# Antibody Fv design against a bacterial winged helix-turn-helix protein

The target is a bacterial winged helix-turn-helix domain-containing protein.

Target sequence (residues written without a prefix): MKKTDFIVQDLLSKIYQGAYNLNKLPNQRKLASSYKVSRFTIQKAIADLVDMGIISTIQGSGIFINKKALKIH

Starting Fv (heavy chain H: and light chain L:, each numbered sequentially): VH: EVQLVQSGAEVKKPGDSLKISCKGSGYTPGFGFDGWVRQKPGKGLEWMGIIYLFVGDTRYSPSSLGQVSISVDKSISTAYLQWSSLKASDTAMYYCARKPYSLLLRFRRNRTIYWGQGTLVTVSS VL: QSVLTQPPSVSAAPGQKVTISCSGSNSNIGDTLVSWYQQLPETAPKLLIYENSSRPSGIPDRFSGSKSGTSATLGITGLQTGDEADYYCGTVEQDNNIRVFGTGTKVTVL

Folding the sequences together gives this model.
Amino acid sequence: MKKTDFIVQDLLSKIYQGAYNLNKLPNQRKLASSYKVSRFTIQKAIADLVDMGIISTIQGSGIFINKKALKIH
Amino acid sequence: EVQLVQSGAEVKKPGDSLKISCKGSGYTPGFGFDGWVRQKPGKGLEWMGIIYLFVGDTRYSPSSLGQVSISVDKSISTAYLQWSSLKASDTAMYYCARKPYSLLLRFRRNRTIYWGQGTLVTVSS
Amino acid sequence: QSVLTQPPSVSAAPGQKVTISCSGSNSNIGDTLVSWYQQLPETAPKLLIYENSSRPSGIPDRFSGSKSGTSATLGITGLQTGDEADYYCGTVEQDNNIRVFGTGTKVTVL
Repeated sequence: MKKTDFIVQDLLSKIYQGAYNLNKLPNQRKLASSYKVSRFTIQKAIADLVDMGIISTIQGSGIFINKKALKIH
Repeated sequence: EVQLVQSGAEVKKPGDSLKISCKGSGYTPGFGFDGWVRQKPGKGLEWMGIIYLFVGDTRYSPSSLGQVSISVDKSISTAYLQWSSLKASDTAMYYCARKPYSLLLRFRRNRTIYWGQGTLVTVSS
Repeated sequence: QSVLTQPPSVSAAPGQKVTISCSGSNSNIGDTLVSWYQQLPETAPKLLIYENSSRPSGIPDRFSGSKSGTSATLGITGLQTGDEADYYCGTVEQDNNIRVFGTGTKVTVL
């Protein structure tokens, strides 16, 4: 399993378990540190979740879970 | 093989309504997105908006917000781009662009964006 | 809205190398992934490079991509007449997650 695919699956699991306060993910640097991967690997995982519509990013504010995604699961 | 087939060319007048389509085959609909790209004569490519298939959310570029509507009929794998009142400045080539996505790792080659052949829309008085 | 700036045109003789720059900002190229698209005359665009430097199946290795800071570069070596096309960089603007294209570069083979 590629590291990116594992991180996508792990983040999805945590999102749907309600692990993130205020529906906000840690930033890219914190995610890279906690998963012990490069920021490039985190950027690939984030891009997958954005393209699914699960999360969105707001520069200067962070990475947020789309509330519509939580209503489907 | 993923294939996207768009509806045929349109010649319209200002004020006309129009709905163009993009039908996909060769992939399982699911977690990806369907989007539309505009290319005005002699100009570059411009994203108009995207519909995310899993969540049903639609995002428009600032220039397209309030000007067009993007929708999908999942049962026939078809995306639509729709105007209520065309303007001469809507004359352009319109491409559908899709990114399939699978949660099944063995099919995780879906980071490719696939393109339709284009639909030429000409709006003139 | 952010603009990804490319040179309007580049040209070279067959067999030579061209490079195409794409200048952006931290909110796009800096923190996201860059793609490149080829649009041959009278055709739909085609994905050439994704994830900054990866090639889809069927794209020859004479096409290369790289990213540094807020800029990306497409390289084409062994230039062929079939490479005459418009080339666009693309990325996701973090502020609203709208996809954006660069201004486009016409490649001419002399």

All structures and outcomes here are computed, with each effect inferred by comparing predicted interfaces rather than measured.

## 1. H:R106L

H:R106L, in CDR-H3, ranks worse than the starting design, which remains the template. The arginine has no consistent contact with the target, and the leucine only grazes D5. The contacts do not explain the drop, although giving up a positive charge near an aspartate may contribute.

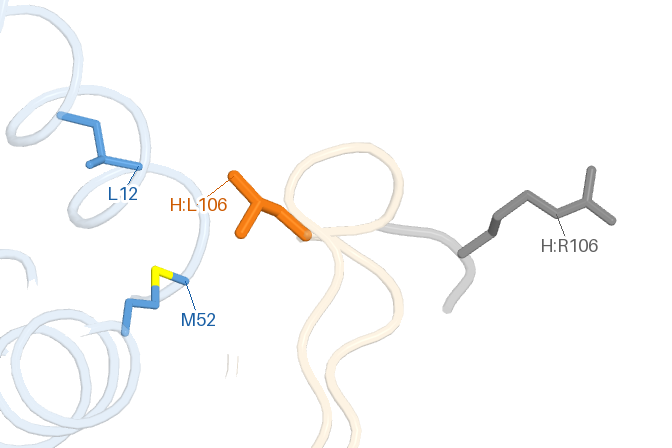
H:R106L near target L12 and M52, with the old binder overlaid on the new pose, the old side chain gray, the new one orange and target residues blue. Throughout, dashed lines are the polar contacts of just the one model drawn; the description keeps to bonds found in a majority of the models.

## 2. H:D57E

The CDR-H2 edit H:D57E leaves predicted affinity about level, and the template is unchanged. The aspartate hydrogen-bonds to N66 and forms a salt bridge with K68. Glutamate, one methylene longer, keeps the hydrogen bond and rests against K68 without the bridge. That particular ion pair therefore seems dispensable when an acidic side chain stays in place.

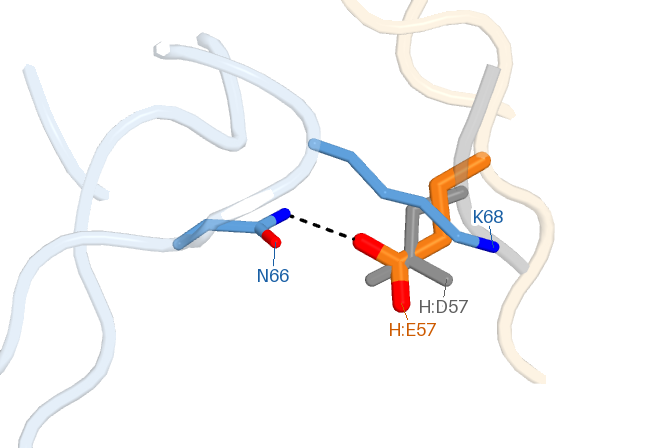
H:D57E with target N66 and K68.

## 3. H:D57W

With H:D57W, predicted affinity falls, so the edit is dropped. Tryptophan lies against N66 and K68 but makes neither of the aspartate's polar interactions. Farther away, L:D31 loses its bonds to Q28 and R39, and L:Q94 loses a backbone hydrogen bond to T57. A bulky, neutral ring probably suits this polar patch less well than either acid, and may shift the whole Fv.

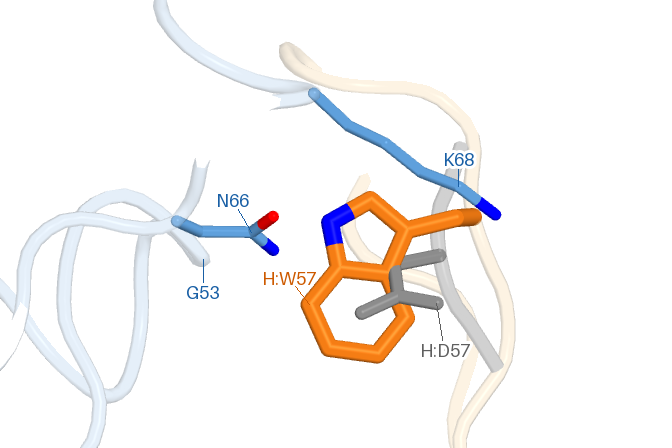
H:D57W with target G53, N66 and K68.

## 4. L:I29L

L:I29L, in CDR-L1, comes out ahead in the prediction and becomes the template. Neither isoleucine nor leucine makes steady contact with the target, so the effect is presumably indirect, perhaps through the way the loop is seated.

In the new model, H:R59 hydrogen-bonds to S56 and N66, and H:K99 gains a salt bridge with D48. The bond from H:D57 to N66 disappears, as do the contacts of L:S27 with Q59 and L:D31 with Q28.

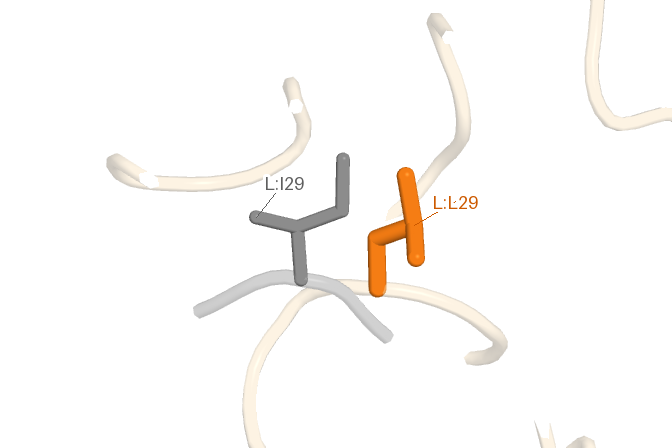
L:I29L, with no target residue close enough to be drawn.

## 5. H:F54H

H:F54H is predicted to be harmless but no improvement, and it is not kept. In the template, this CDR-H2 phenylalanine sits against Y16, I54 and I72. The smaller, more polar histidine gives up that packing and hydrogen-bonds to Y16. Either the exchange is roughly even or the phenyl ring contributes little to begin with.

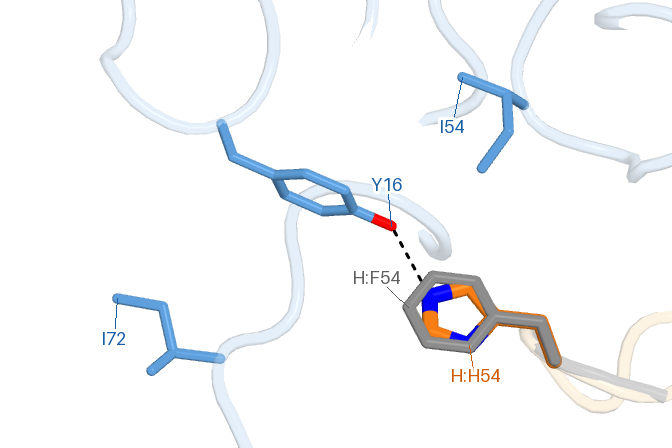
H:F54H with target Y16, I54 and I72.

## 6. H:D57E and H:R59F

Combining H:D57E and H:R59F in CDR-H2 is strongly disfavored by the calculation, and the template stands. Glutamate again touches K68 without a salt bridge. Phenylalanine cannot reproduce the arginine's hydrogen bonds to S56 and N66, and it finds no lasting contact of its own. The H:K99 bridge to D48 also goes.

Since H:D57E alone is neutral in mutant 2, H:R59F is the likelier cause. That comparison uses an earlier template, however, and H:R59F is not tested alone.

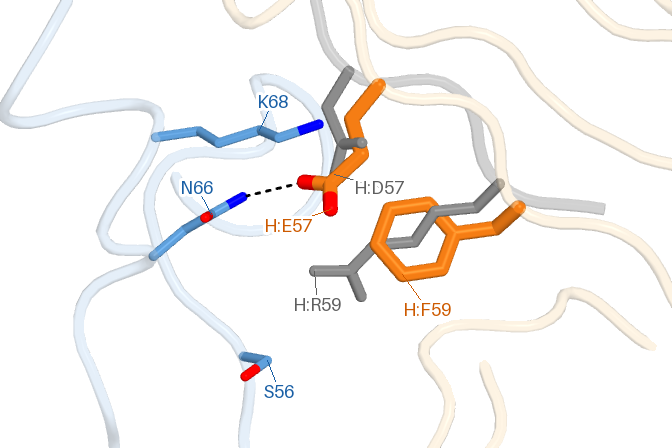
H:D57E and H:R59F with target S56, N66 and K68.

## 7. H:Y101M and L:L33W

The mutant carrying H:Y101M in CDR-H3 and L:L33W in CDR-L1 ranks far worse and is discarded. H:Y101 lies against D48 and M52 and hydrogen-bonds to D48. Methionine keeps the packing and reaches D51, but has no hydroxyl for the bond. Tryptophan retains the leucine's contacts with F40, Q43 and K44 while losing A47.

Elsewhere, H:R59 loses its hydrogen bonds and H:K99 its bridge to D48. Weaker pairing with D48 and extra bulk against the target helix are both plausible causes, and this mutant cannot separate them.

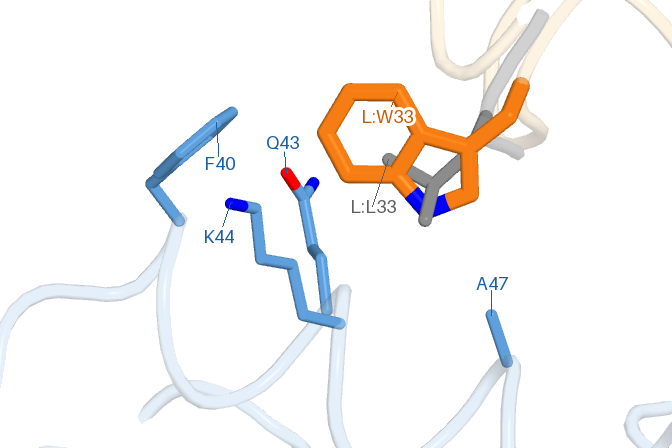
L:L33W, one edit of the pair, with target F40, Q43, K44 and A47.

## 8. H:L103R

The calculation disfavors H:L103R, so CDR-H3 keeps its leucine. That residue makes a hydrophobic contact with L12, and its backbone hydrogen-bonds to Q9. Arginine holds on to neither, and nearby H:L105 trades M1 for Q9. A long, charged side chain is probably a poor partner for the nonpolar surface at L12.

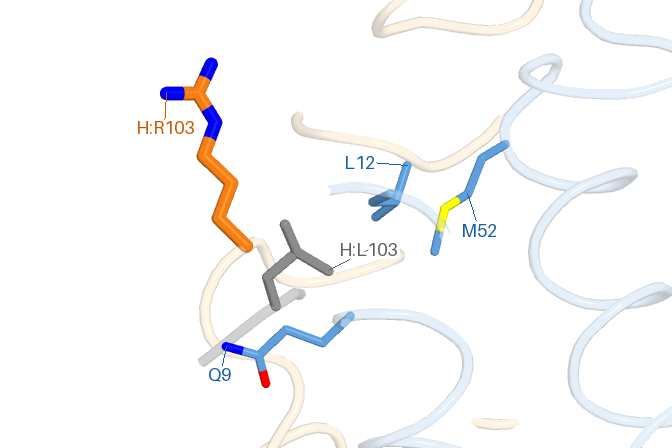
H:L103R with target Q9, L12 and M52.

## 9. H:Y52G

Predicted affinity falls with H:Y52G, and the template is retained. This CDR-H2 tyrosine covers D51, M52 and G53, where a target helix ends, while glycine hardly reaches them. H:F54 and H:V55 pick up new contacts, but H:D57 loses its bridge to K68 and H:Y101 its hydrogen bond to D48. The neighbors apparently cannot make up for the missing ring, and glycine may also loosen the loop.

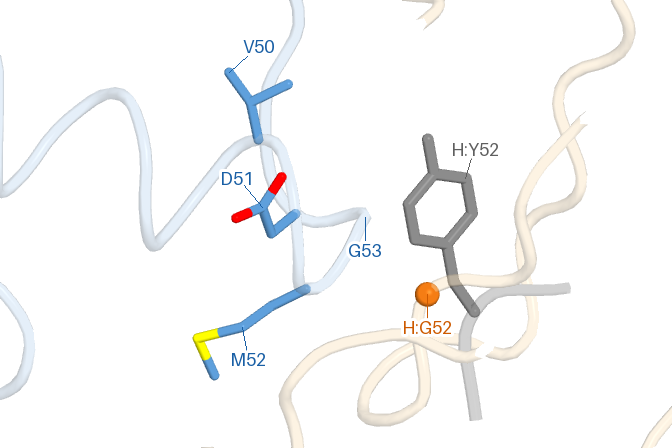
H:Y52G with target V50, D51, M52 and G53.

## 10. H:F54W

H:F54W ranks about the same as the template and is not adopted. Tryptophan keeps the phenylalanine's contact with I72, loses I54 and, like histidine, hydrogen-bonds to Y16. The salt bridges from H:D57 to K68 and H:R108 to D5 drop out with no net penalty. With both a smaller and a larger ring accepted, position H:54 looks permissive.

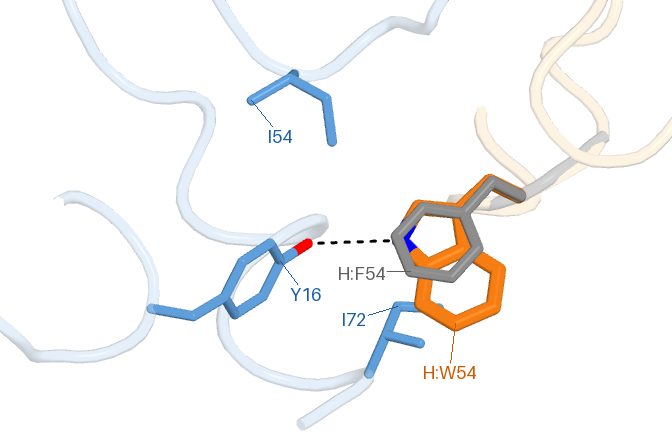
H:F54W with target Y16, I54 and I72.

## 11. H:V55I

The conservative CDR-H2 edit H:V55I makes no clear difference to predicted affinity, so valine stays. Both residues touch G53 and A69, and the extra carbon of isoleucine also reaches I72. Meanwhile, H:R59 loses its hydrogen bonds to S56 and N66. The changes may offset each other, or neither may matter much.

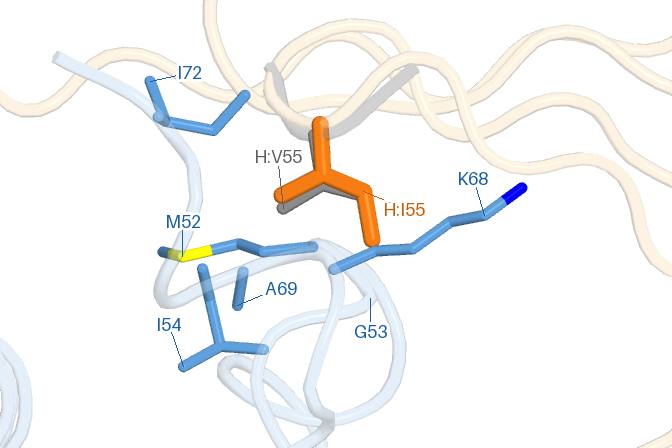
H:V55I with target M52, G53, I54, K68, A69 and I72.

## 12. H:F54R and L:G30R

With H:F54R in CDR-H2 and L:G30R in CDR-L1, predicted affinity rises, and both edits enter the template. H:R54 gives up the phenylalanine's packing and only brushes I72. L:R30 just reaches Q59, where glycine has no steady contact.

The new contacts lie mostly elsewhere: H:F31 meets I54, H:V55 meets K68, and L:D31 hydrogen-bonds to Q59. The arginines may act by repositioning their neighbors, though neither can be credited alone. The H:R59 hydrogen bonds and the H:K99 bridge to D48, all gained in mutant 4, vanish and so appear not to be essential.

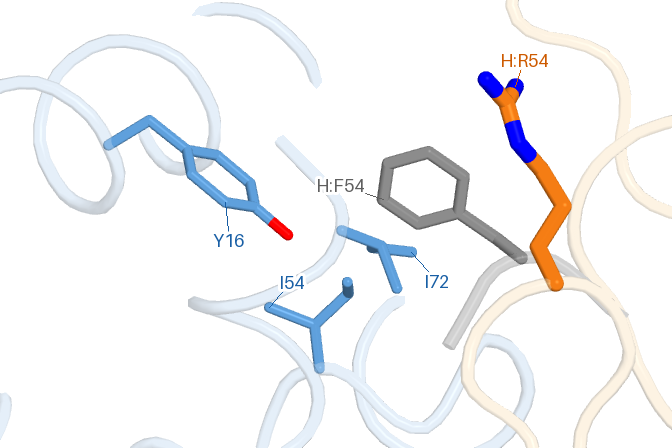
H:F54R, one edit of the pair, with target Y16, I54 and I72.

## 13. H:F31I

H:F31I, in CDR-H1, comes out behind in the prediction and is set aside. The phenylalanine now spans M52, I54 and I72, whereas isoleucine reaches only M52. L:D31 also loses its hydrogen bond to Q59. Being hydrophobic seems insufficient here, and the ring's reach may matter especially now that H:54 no longer covers the two isoleucines.

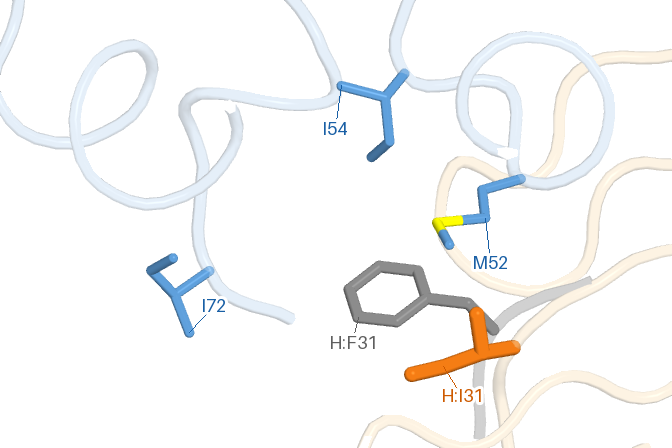
H:F31I with target M52, I54 and I72.

## 14. H:R108W and L:L33K

H:R108W in CDR-H3 together with L:L33K in CDR-L1 is predicted to be very harmful, and neither is kept. The mutant cannot be placed reliably on the target, so its contacts are unknown. In the template, H:R108 forms a salt bridge with D5, and L:L33 nestles against F40, Q43 and K44. Tryptophan cannot form that bridge, and lysine would bring a positive charge beside K44. Either could be responsible.

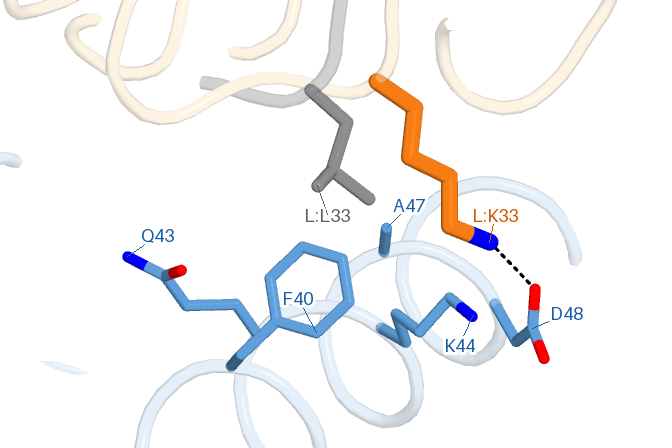
L:L33K, one edit of the pair, with target F40, Q43, K44, A47 and D48.

## 15. H:Y101P and L:L33F

The pair H:Y101P and L:L33F ranks far worse, leaving the template as it is. Proline loses the tyrosine's contacts with V8, D48 and M52, including the hydrogen bond to D48. Farther along CDR-H3, H:L103 lets go of Q9 and L12, and H:L105 of D5. L:F33 keeps the leucine's contacts and adds A47.

This pattern suggests that proline distorts CDR-H3, although without single edits the phenylalanine cannot be cleared.

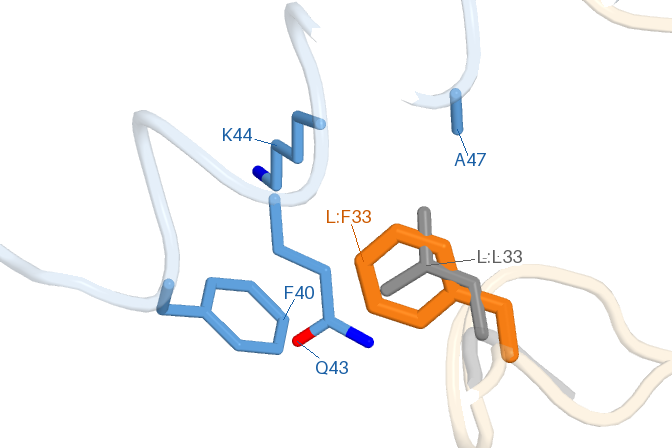
L:L33F, one edit of the pair, with target F40, Q43, K44 and A47.

## The best design and what the target wants

The best design is mutant 12, which carries L:I29L, L:G30R and H:F54R. It ranks better than the start, and its interface is predicted with confidence.

Final sequence: VH: EVQLVQSGAEVKKPGDSLKISCKGSGYTPGFGFDGWVRQKPGKGLEWMGIIYLRVGDTRYSPSSLGQVSISVDKSISTAYLQWSSLKASDTAMYYCARKPYSLLLRFRRNRTIYWGQGTLVTVSS VL: QSVLTQPPSVSAAPGQKVTISCSGSNSNLRDTLVSWYQQLPETAPKLLIYENSSRPSGIPDRFSGSKSGTSATLGITGLQTGDEADYYCGTVEQDNNIRVFGTGTKVTVL

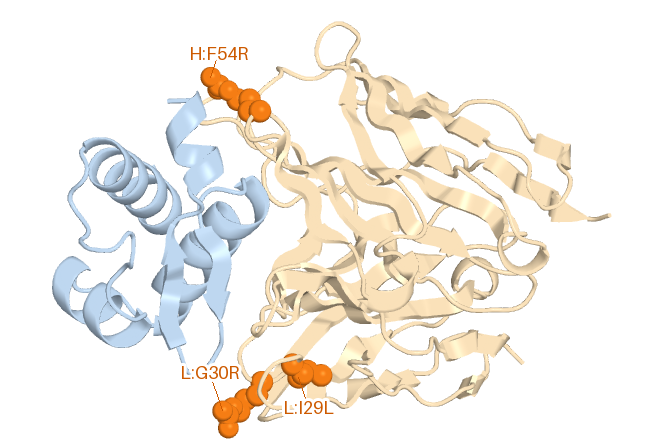
The whole final complex, with the target pale blue, the binder pale orange and the side chains that differ from the start shown as orange spheres.

The predictions favor aromatic cover over the target surface around M52, with H:Y52 across D51 to G53 and H:F31 across M52, I54 and I72. They also favor a nonpolar H:L103 against L12. Single edits that shrink either ring or put a charge at H:103 all lower predicted affinity. Beside K68, H:57 accepts either acid but fares worse as tryptophan.

The target's aspartates are met by basic residues in the final model: D5 by H:R108 and H:R111, D48 by H:R111, and D51 by H:K99 and L:R99. H:Y101 adds both packing and a hydrogen bond at D48. On the light chain, L:L33 lies against F40, Q43 and K44, while L:Q94 and L:N97 hydrogen-bond to the strand at T57. These roles rest mainly on modelled contacts. Replacing H:R59, H:Y101, H:R108 or L:L33 is strongly disfavored in every case tried, but only as part of a double edit, so keeping them is the cautious choice.

There is room to vary H:54, and H:55 takes valine or isoleucine equally well. The predicted gains come from residues with little or no direct contact, so the calculation favors preserving the central aromatic and charged contacts while exploring the loop positions around them.